The binder covered a surface of the archaeal molybdopterin synthase sulfur carrier subunit where helices, bearing both hydrophobic and charged side chains, lay beside a loop containing proline, threonine and glycine. All structures and outcomes described here were computed, with binding judged from models of the complex rather than measured.

The target sequence was: MEVVIKLHGDIREKAGTDTVKLPINENETVDTLLIRLSKRHPVVIEAILDPTTGELKPYFNILLNGRRIQQLRGIHTKLKDRDEIAIFPPVAGGLTDFEKR

The starting binder was a nanobody of 119 residues: EVQLVESGGGLVQAGGSLRLSCAASGFTDDNYWSGWYRQAPGKQRVVVASIDPVGSTWYANSVKGRFTISRDNAKNTVYLQMNSLKPEDTAVYYCARRKIRFGPSKMSWGQGTQVTVSS

Predicted complex (target, then binder):
Amino acid sequence: MEVVIKLHGDIREKAGTDTVKLPINENETVDTLLIRLSKRHPVVIEAILDPTTGELKPYFNILLNGRRIQQLRGIHTKLKDRDEIAIFPPVAGGLTDFEKR
Amino acid sequence: EVQLVESGGGLVQAGGSLRLSCAASGFTDDNYWSGWYRQAPGKQRVVVASIDPVGSTWYANSVKGRFTISRDNAKNTVYLQMNSLKPEDTAVYYCARRKIRFGPSKMSWGQGTQVTVSS
Repeated sequence: MEVVIKLHGDIREKAGTDTVKLPINENETVDTLLIRLSKRHPVVIEAILDPTTGELKPYFNILLNGRRIQQLRGIHTKLKDRDEIAIFPPVAGGLTDFEKR
Repeated sequence: EVQLVESGGGLVQAGGSLRLSCAASGFTDDNYWSGWYRQAPGKQRVVVASIDPVGSTWYANSVKGRFTISRDNAKNTVYLQMNSLKPEDTAVYYCARRKIRFGPSKMSWGQGTQVTVSS
């Protein structure tokens, strides 16, 4: 089983790629995928980590198949084979219009 | 529960060097962000250096080029090498760590070690 992670904005620039493919386990979630991503592609995690607080920026956006994960089960949302995850940089003042699709 | 213990603080003359250590107990997971903070009397606690699980570092402008953060995963210890110390570096230094995850996570703090730089 495998998922595709698409990187946007300055995350893409810092990572040097716009797409990452990751193998996943049967019960993979958004949270466990990020742990796997941090080990396999550390430049991506550097791009989304706030180096002054150690948080992944709380206002960055994750879409699963075009849906915000906050509209699903958040970081506990289960992943399936061939799922598409989009990661967008944080923006001042909240979500952009295209993140509401 | 995680316990963080700082050591290596003390009194040093300006231009001198100190090496702080932060030993953690109770952890076997390497997926942590680690940081050094300092708090001068009457001031807010501020971060001066950090290191992520893969070794990428960050420094505040006031210490860049003089301070070096490093990590020894085998000893579960994070270090802060402080060179060319100035009186304005005088503060209680705290180590901290946070688990890398999306969503809220708790900062774990040490109890602090005093660094005093005399002119």

Residues were numbered sequentially along each chain, not by an antibody convention. At the start, the binder's Trp33 in CDR1, Ser50 and Trp58 in CDR2, Arg98 in CDR3, and framework residues Tyr37 and Val47 gathered around the target loop from Pro51 to Glu55. Other CDR2 and CDR3 residues reached the helices and nearby hydrophobic side chains. Each design was made from the best so far, the incumbent, and compared with it.

Glutamate in place of the binder's Lys99 was evaluated first, and the predicted effect on binding was neutral. Neither side chain at this CDR3 position kept hold of the target, which probably explained why reversing the charge mattered so little. Lysine was retained.

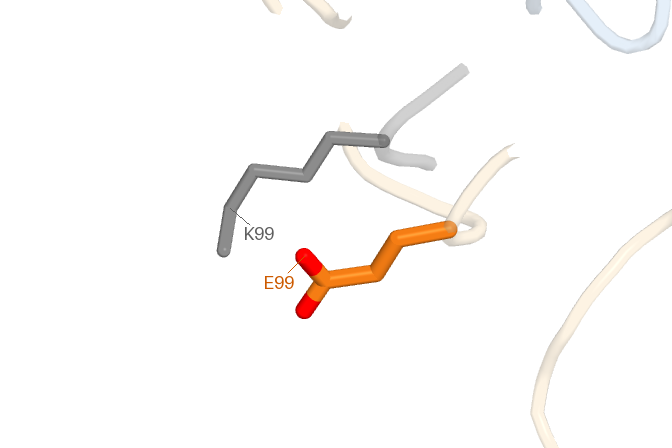
Glutamate in place of Lys99, with the old side chain gray and the new one orange; target residues, blue in other close-ups, were too distant to be drawn. Here and below, any dashes link polar atoms that lie close in one sampled model; some don't hold up in repeat predictions, and the text doesn't count them.

Carrying phenylalanine in place of Trp33, the binder was expected to attach less firmly. Tryptophan had lain against target Pro51, Thr52, Thr53 and Gly54 and formed a hydrogen bond to the Pro51 backbone. Phenylalanine offered a smaller ring with no hydrogen bond donor, a plausible cause, although the variant could not be placed reliably on the target. The incumbent stood.

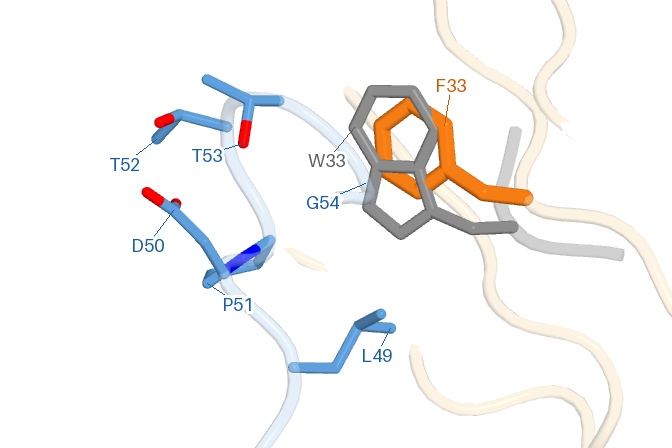
Phenylalanine in place of Trp33, beside the target loop from Leu49 to Gly54.

Glutamate in place of Asn31 made the nanobody an equivalent binder in the predictions. This CDR1 asparagine had only grazed target Ile35, and glutamate found no lasting partner, so little appeared to be at stake. The mutation was not kept.

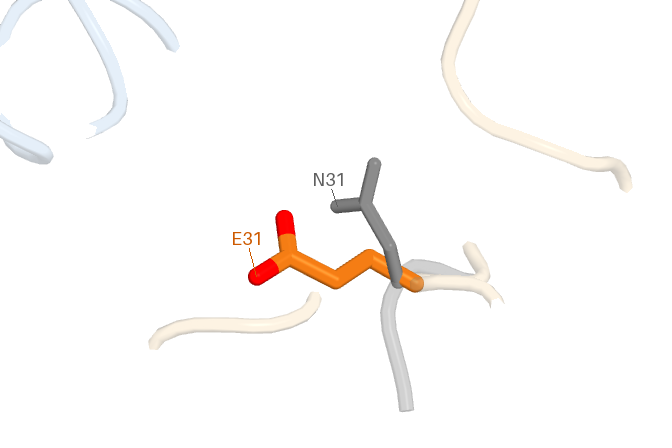
Glutamate in place of Asn31, with the old binder superimposed on the new pose and no target residue near enough to draw.

The next design combined asparagine in place of Asp52, threonine in place of Arg101 and leucine in place of Phe102, and the computed outcome was a gain. In CDR2, Asp52 had sat near the like charge of target Glu46, whereas neutral asparagine brushed Ile45, Glu46 and Leu49, presumably without that repulsion. In CDR3, Arg101 had lightly touched target Asp31, Leu56 and Ile75, and threonine kept faint contact with the latter two. Phe102 had rested on target Leu34, Ile48, Leu56 and Ile75, while the more flexible leucine met Leu56, Phe60, Ile69, Gly74 and Ile75. The binder's Val54 also gained contact with target Lys39. This comparison could not divide the credit, and all three mutations entered the new incumbent.

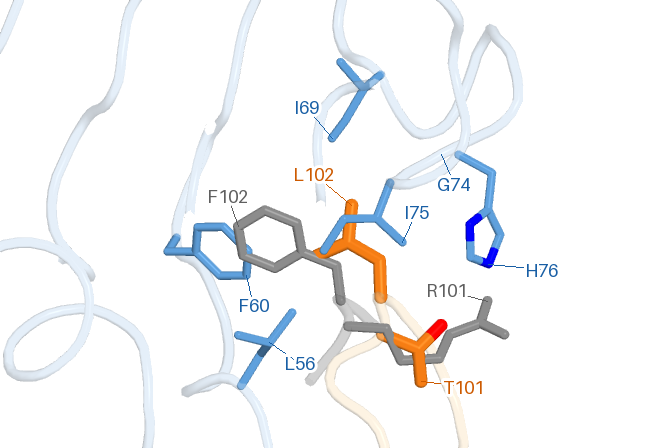
Leucine in place of Phe102 and threonine in place of Arg101 near target Leu56, Phe60, Ile69 and Ile75, with the old binder superimposed on the new pose.

Isoleucine in place of the binder's Trp33 was predicted to be strongly unfavorable. In the incumbent, tryptophan covered target Leu49 and Pro51 through Gly54 and still bonded to the Pro51 backbone. A branched aliphatic side chain could supply neither the flat face nor the donor, which may be why no dependable pose emerged. Tryptophan stayed.

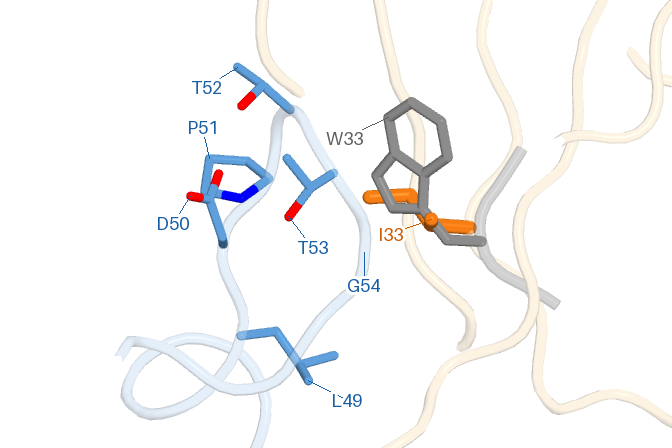
Isoleucine in place of Trp33, with target residues Leu49 through Gly54.

With asparagine in place of Trp33, the binder was expected to hold the target far less firmly, and the design was set aside. Its position on the target was again uncertain. Asparagine could in principle donate a hydrogen bond, so the result suggested that a donor without the broad ring was insufficient.

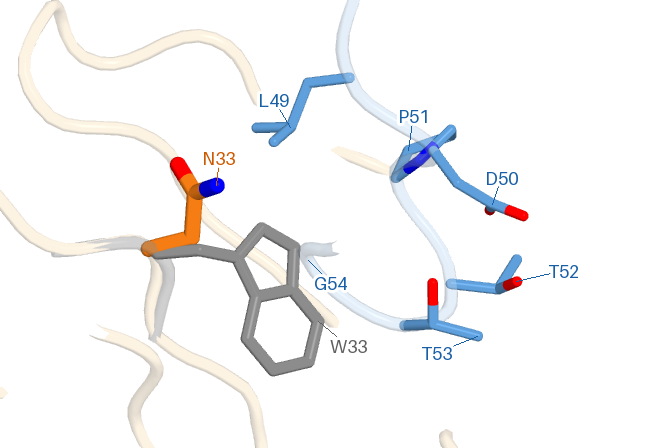
Asparagine in place of Trp33, superimposed on the earlier design's pose beside target Leu49 through Gly54.

Phenylalanine in place of Pro53 made the nanobody a better predicted binder. The CDR2 proline had touched target Ile35 and Ile45; phenylalanine kept both and extended to Ser38 and Lys39, apparently covering helical surface that proline could not reach. Elsewhere, binder Asp30 gained a salt bridge with target Lys39, binder Asn52 settled against target Leu49, and binder Thr101 formed a hydrogen bond to target Asp31. Binder Val54 lost its contact with Lys39. The benefit may therefore have been spread across the interface, and this design became the incumbent.

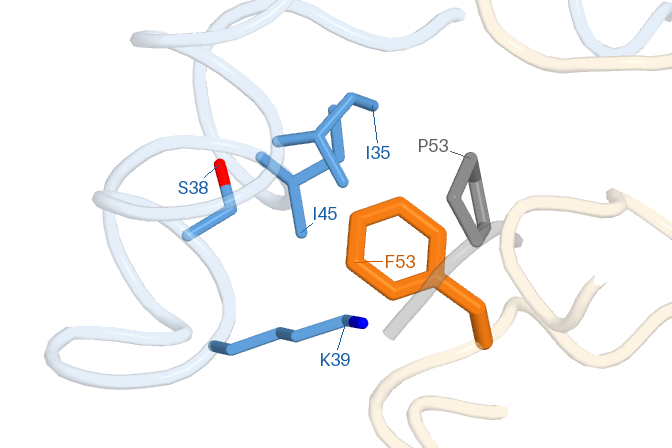
Phenylalanine in place of Pro53, with target Ile35, Ser38, Lys39 and Ile45.

For tyrosine in place of the binder's Trp58, the modelled outcome was a wash. Either ring at this CDR2 position lay against target Pro51 and Thr52, so the smaller aromatic seemed sufficient for the same work. The incumbent kept tryptophan.

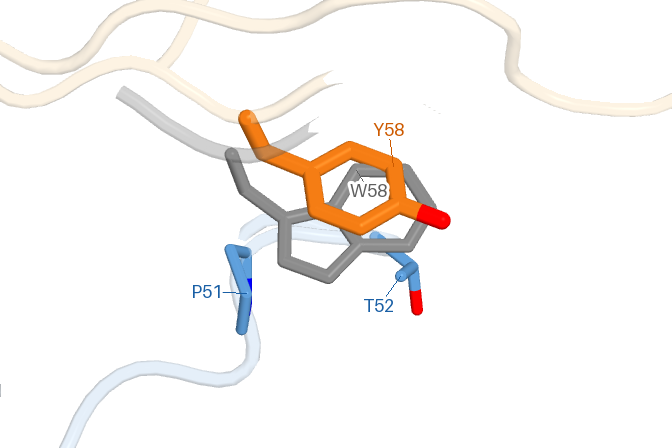
Tyrosine in place of Trp58, with target Pro51 and Thr52.

Valine in place of the binder's Ile100 was evaluated next, and the prediction was favorable. Isoleucine at this CDR3 position had contacted target Ile35, Leu49 and Leu56, while valine, shorter by one carbon, kept only Ile35 and Leu49. The contacts did not explain the improvement, though the smaller side chain may have fitted more easily. Valine was carried forward.

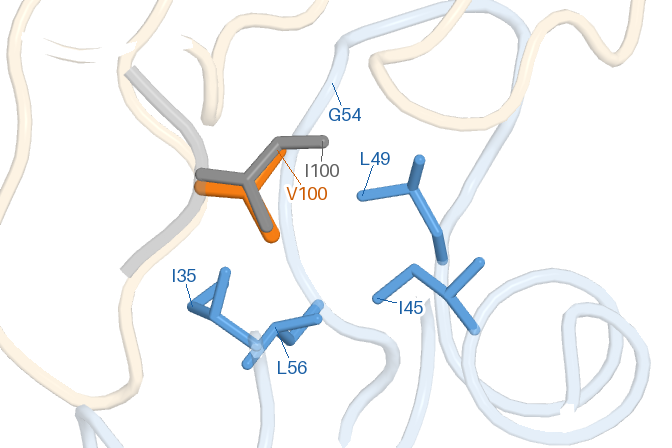
Valine in place of Ile100, among target Ile35, Ile45, Leu49, Gly54 and Leu56.

Carrying tyrosine in place of Asn52, the binder was predicted to attach much less firmly. Asparagine had simply rested on target Leu49. Tyrosine reached Ile45, Leu49 and Pro51 and formed hydrogen bonds to the target backbone at Leu49 and Asp50, while binder Asn31 gained one to target Lys39. However, binder Asp30 lost its salt bridge to Lys39, and binder Phe53 came away from target Ser38 and Ile45. The bulky ring seemed to have made its own contacts at the expense of more valuable ones nearby, and it was rejected.

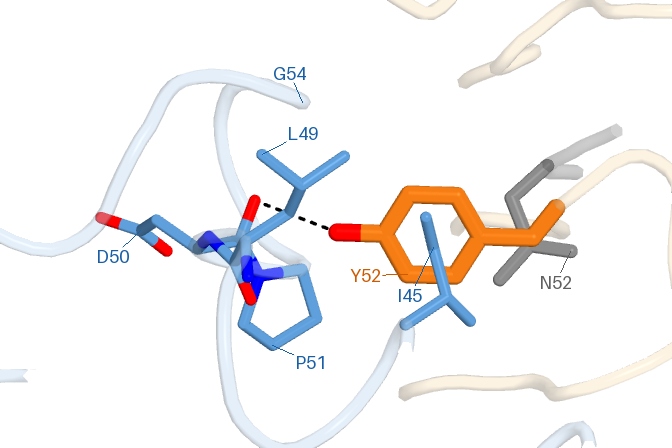
Tyrosine in place of Asn52, with target Ile45, Leu49, Asp50 and Pro51.

Phenylalanine in place of Leu102, a return to the starting residue, gave a poorer binder in the models. By this stage leucine lay among target Val30, Asp31, Leu34, Leu56, Phe60, Ile62 and Ile75. Phenylalanine preserved the hydrogen bond from the binder's backbone to target Asp31, but its ring met only Leu34, Ile48, Leu56 and Ile75. A new contact between binder Val100 and target Leu56 did not compensate. Leucine evidently suited the shape of this hydrophobic patch better, which suggested that it had contributed to the earlier triple mutation's gain. It was retained.

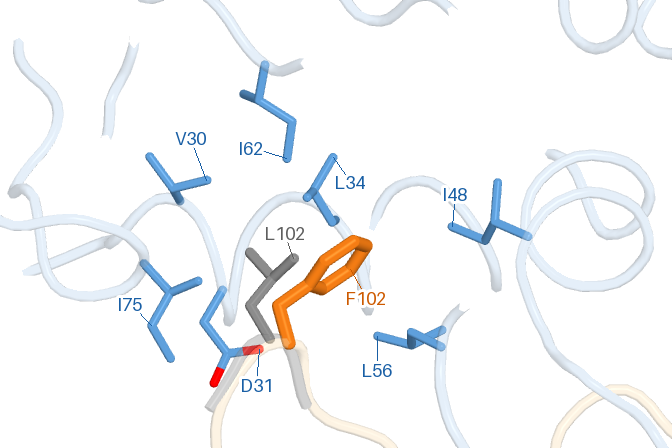
Phenylalanine in place of Leu102, among target Val30, Asp31, Leu34, Ile48, Leu56, Ile62 and Ile75.

Tyrosine in place of Trp58 was tried again, now in the binder carrying Val100, and the computed outcome was neither gain nor loss. Contact with target Pro51 and Thr52 persisted as before, and the incumbent was unchanged.

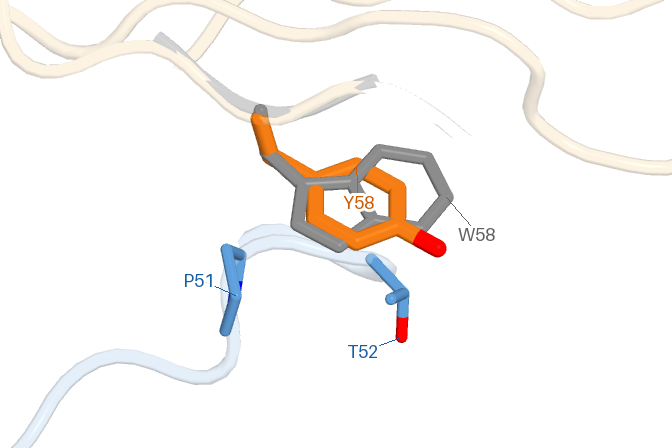
Tyrosine in place of Trp58, beside Pro51 and Thr52 of the target.

Glutamine in place of the binder's Trp33 received a strongly unfavorable prediction and was discarded. The models gave no trustworthy placement for the variant. Although longer than asparagine, glutamine presumably still could not reproduce the way a rigid indole ring lay across target Pro51 through Gly54 while bonding to the backbone.

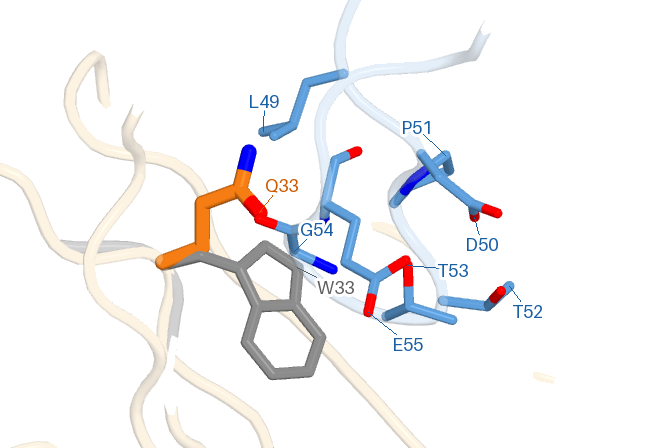
Glutamine in place of Trp33, superimposed on the earlier design's pose beside target Leu49 through Glu55.

With glycine in place of Arg98, the binder was expected to attach far more weakly. Arginine had formed a hydrogen bond to the backbone of target Thr53, lain along Gly54 and Glu55, and made a salt bridge with Glu55. Glycine kept none of this. Binder Asn52 also lost contact with target Leu49, binder Val100 left target Ile35, and binder Thr101 lost its hydrogen bond to target Asp31, perhaps because CDR3 had loosened. Arginine remained.

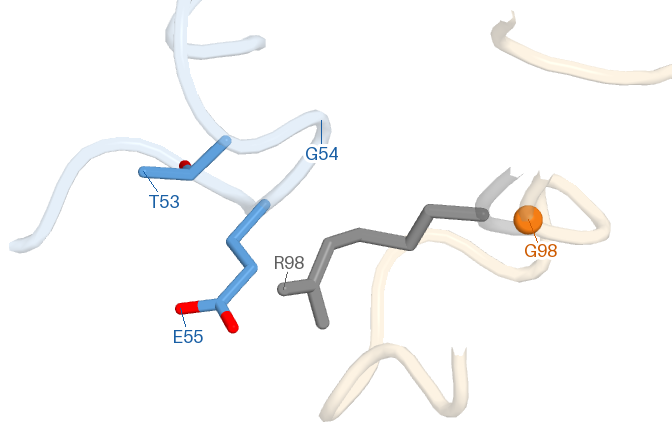
Glycine in place of Arg98, with target Thr53, Gly54 and Glu55.

Lysine in place of Asp30 made the nanobody a poorer predicted binder than the incumbent. The CDR1 aspartate had paired with target Lys39, whereas lysine brought a like charge and found no stable contact. The missing salt bridge was the likely cause, and aspartate was kept.

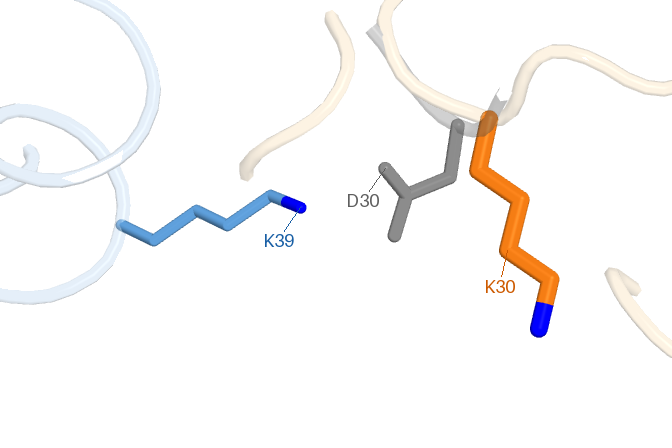
Lysine in place of Asp30, with target Lys39.

For a binder combining phenylalanine in place of Asp29, tyrosine in place of Trp58 and phenylalanine in place of Leu102, the predicted outcome was a large loss. Position 29 in CDR1 had no persistent target contact before or after, and Tyr58 preserved the contacts with target Pro51 and Thr52. Phe102 retained target Leu34, Leu56, Ile62 and Ile75 but gave up Val30, Phe60 and Asp31, including the backbone hydrogen bond. That mutation had already been unfavorable alone, but the greater loss here could not be assigned to any one change. None was adopted.

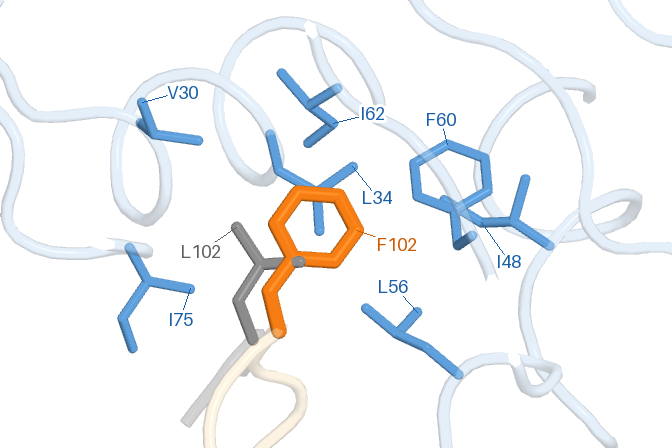
Phenylalanine in place of Leu102 in the combined design, with target Val30, Leu34, Ile48, Leu56, Phe60, Ile62 and Ile75.

The best design overall thus carried asparagine in place of Asp52, phenylalanine in place of Pro53, valine in place of Ile100, threonine in place of Arg101 and leucine in place of Phe102. It was predicted to bind far better than the starting nanobody, through a confidently modelled interface.

Its sequence was: EVQLVESGGGLVQAGGSLRLSCAASGFTDDNYWSGWYRQAPGKQRVVVASINFVGSTWYANSVKGRFTISRDNAKNTVYLQMNSLKPEDTAVYYCARRKVTLGPSKMSWGQGTQVTVSS

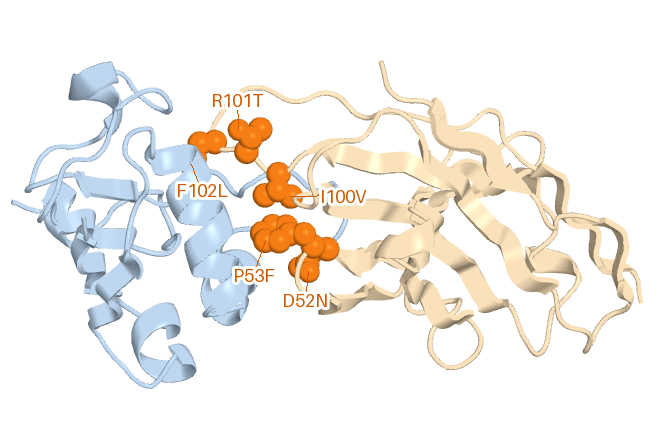
The whole final complex, with the target pale blue, the binder pale orange and the side chains that differed from the start as orange spheres.

Against the target loop, the predictions favored tryptophan at binder position 33, for its broad ring and hydrogen bond donor, and arginine at 98, reaching the target backbone and Glu55. Either tryptophan or tyrosine served at 58. Against the helices and adjoining hydrophobic patch, they favored side chains matched to each space: phenylalanine at 53, but the smaller valine at 100 and leucine at 102. They also favored an acidic residue at binder position 30, opposite target Lys39. Compact, neutral Asn52 and hydrogen-bonding Thr101 belonged to the preferred binder, although their separate benefits were not isolated. The changes to avoid, by these predictions, were replacing Trp33, stripping the side chain from 98, putting a positive charge at 30, and introducing a bulky ring at 52 or 102.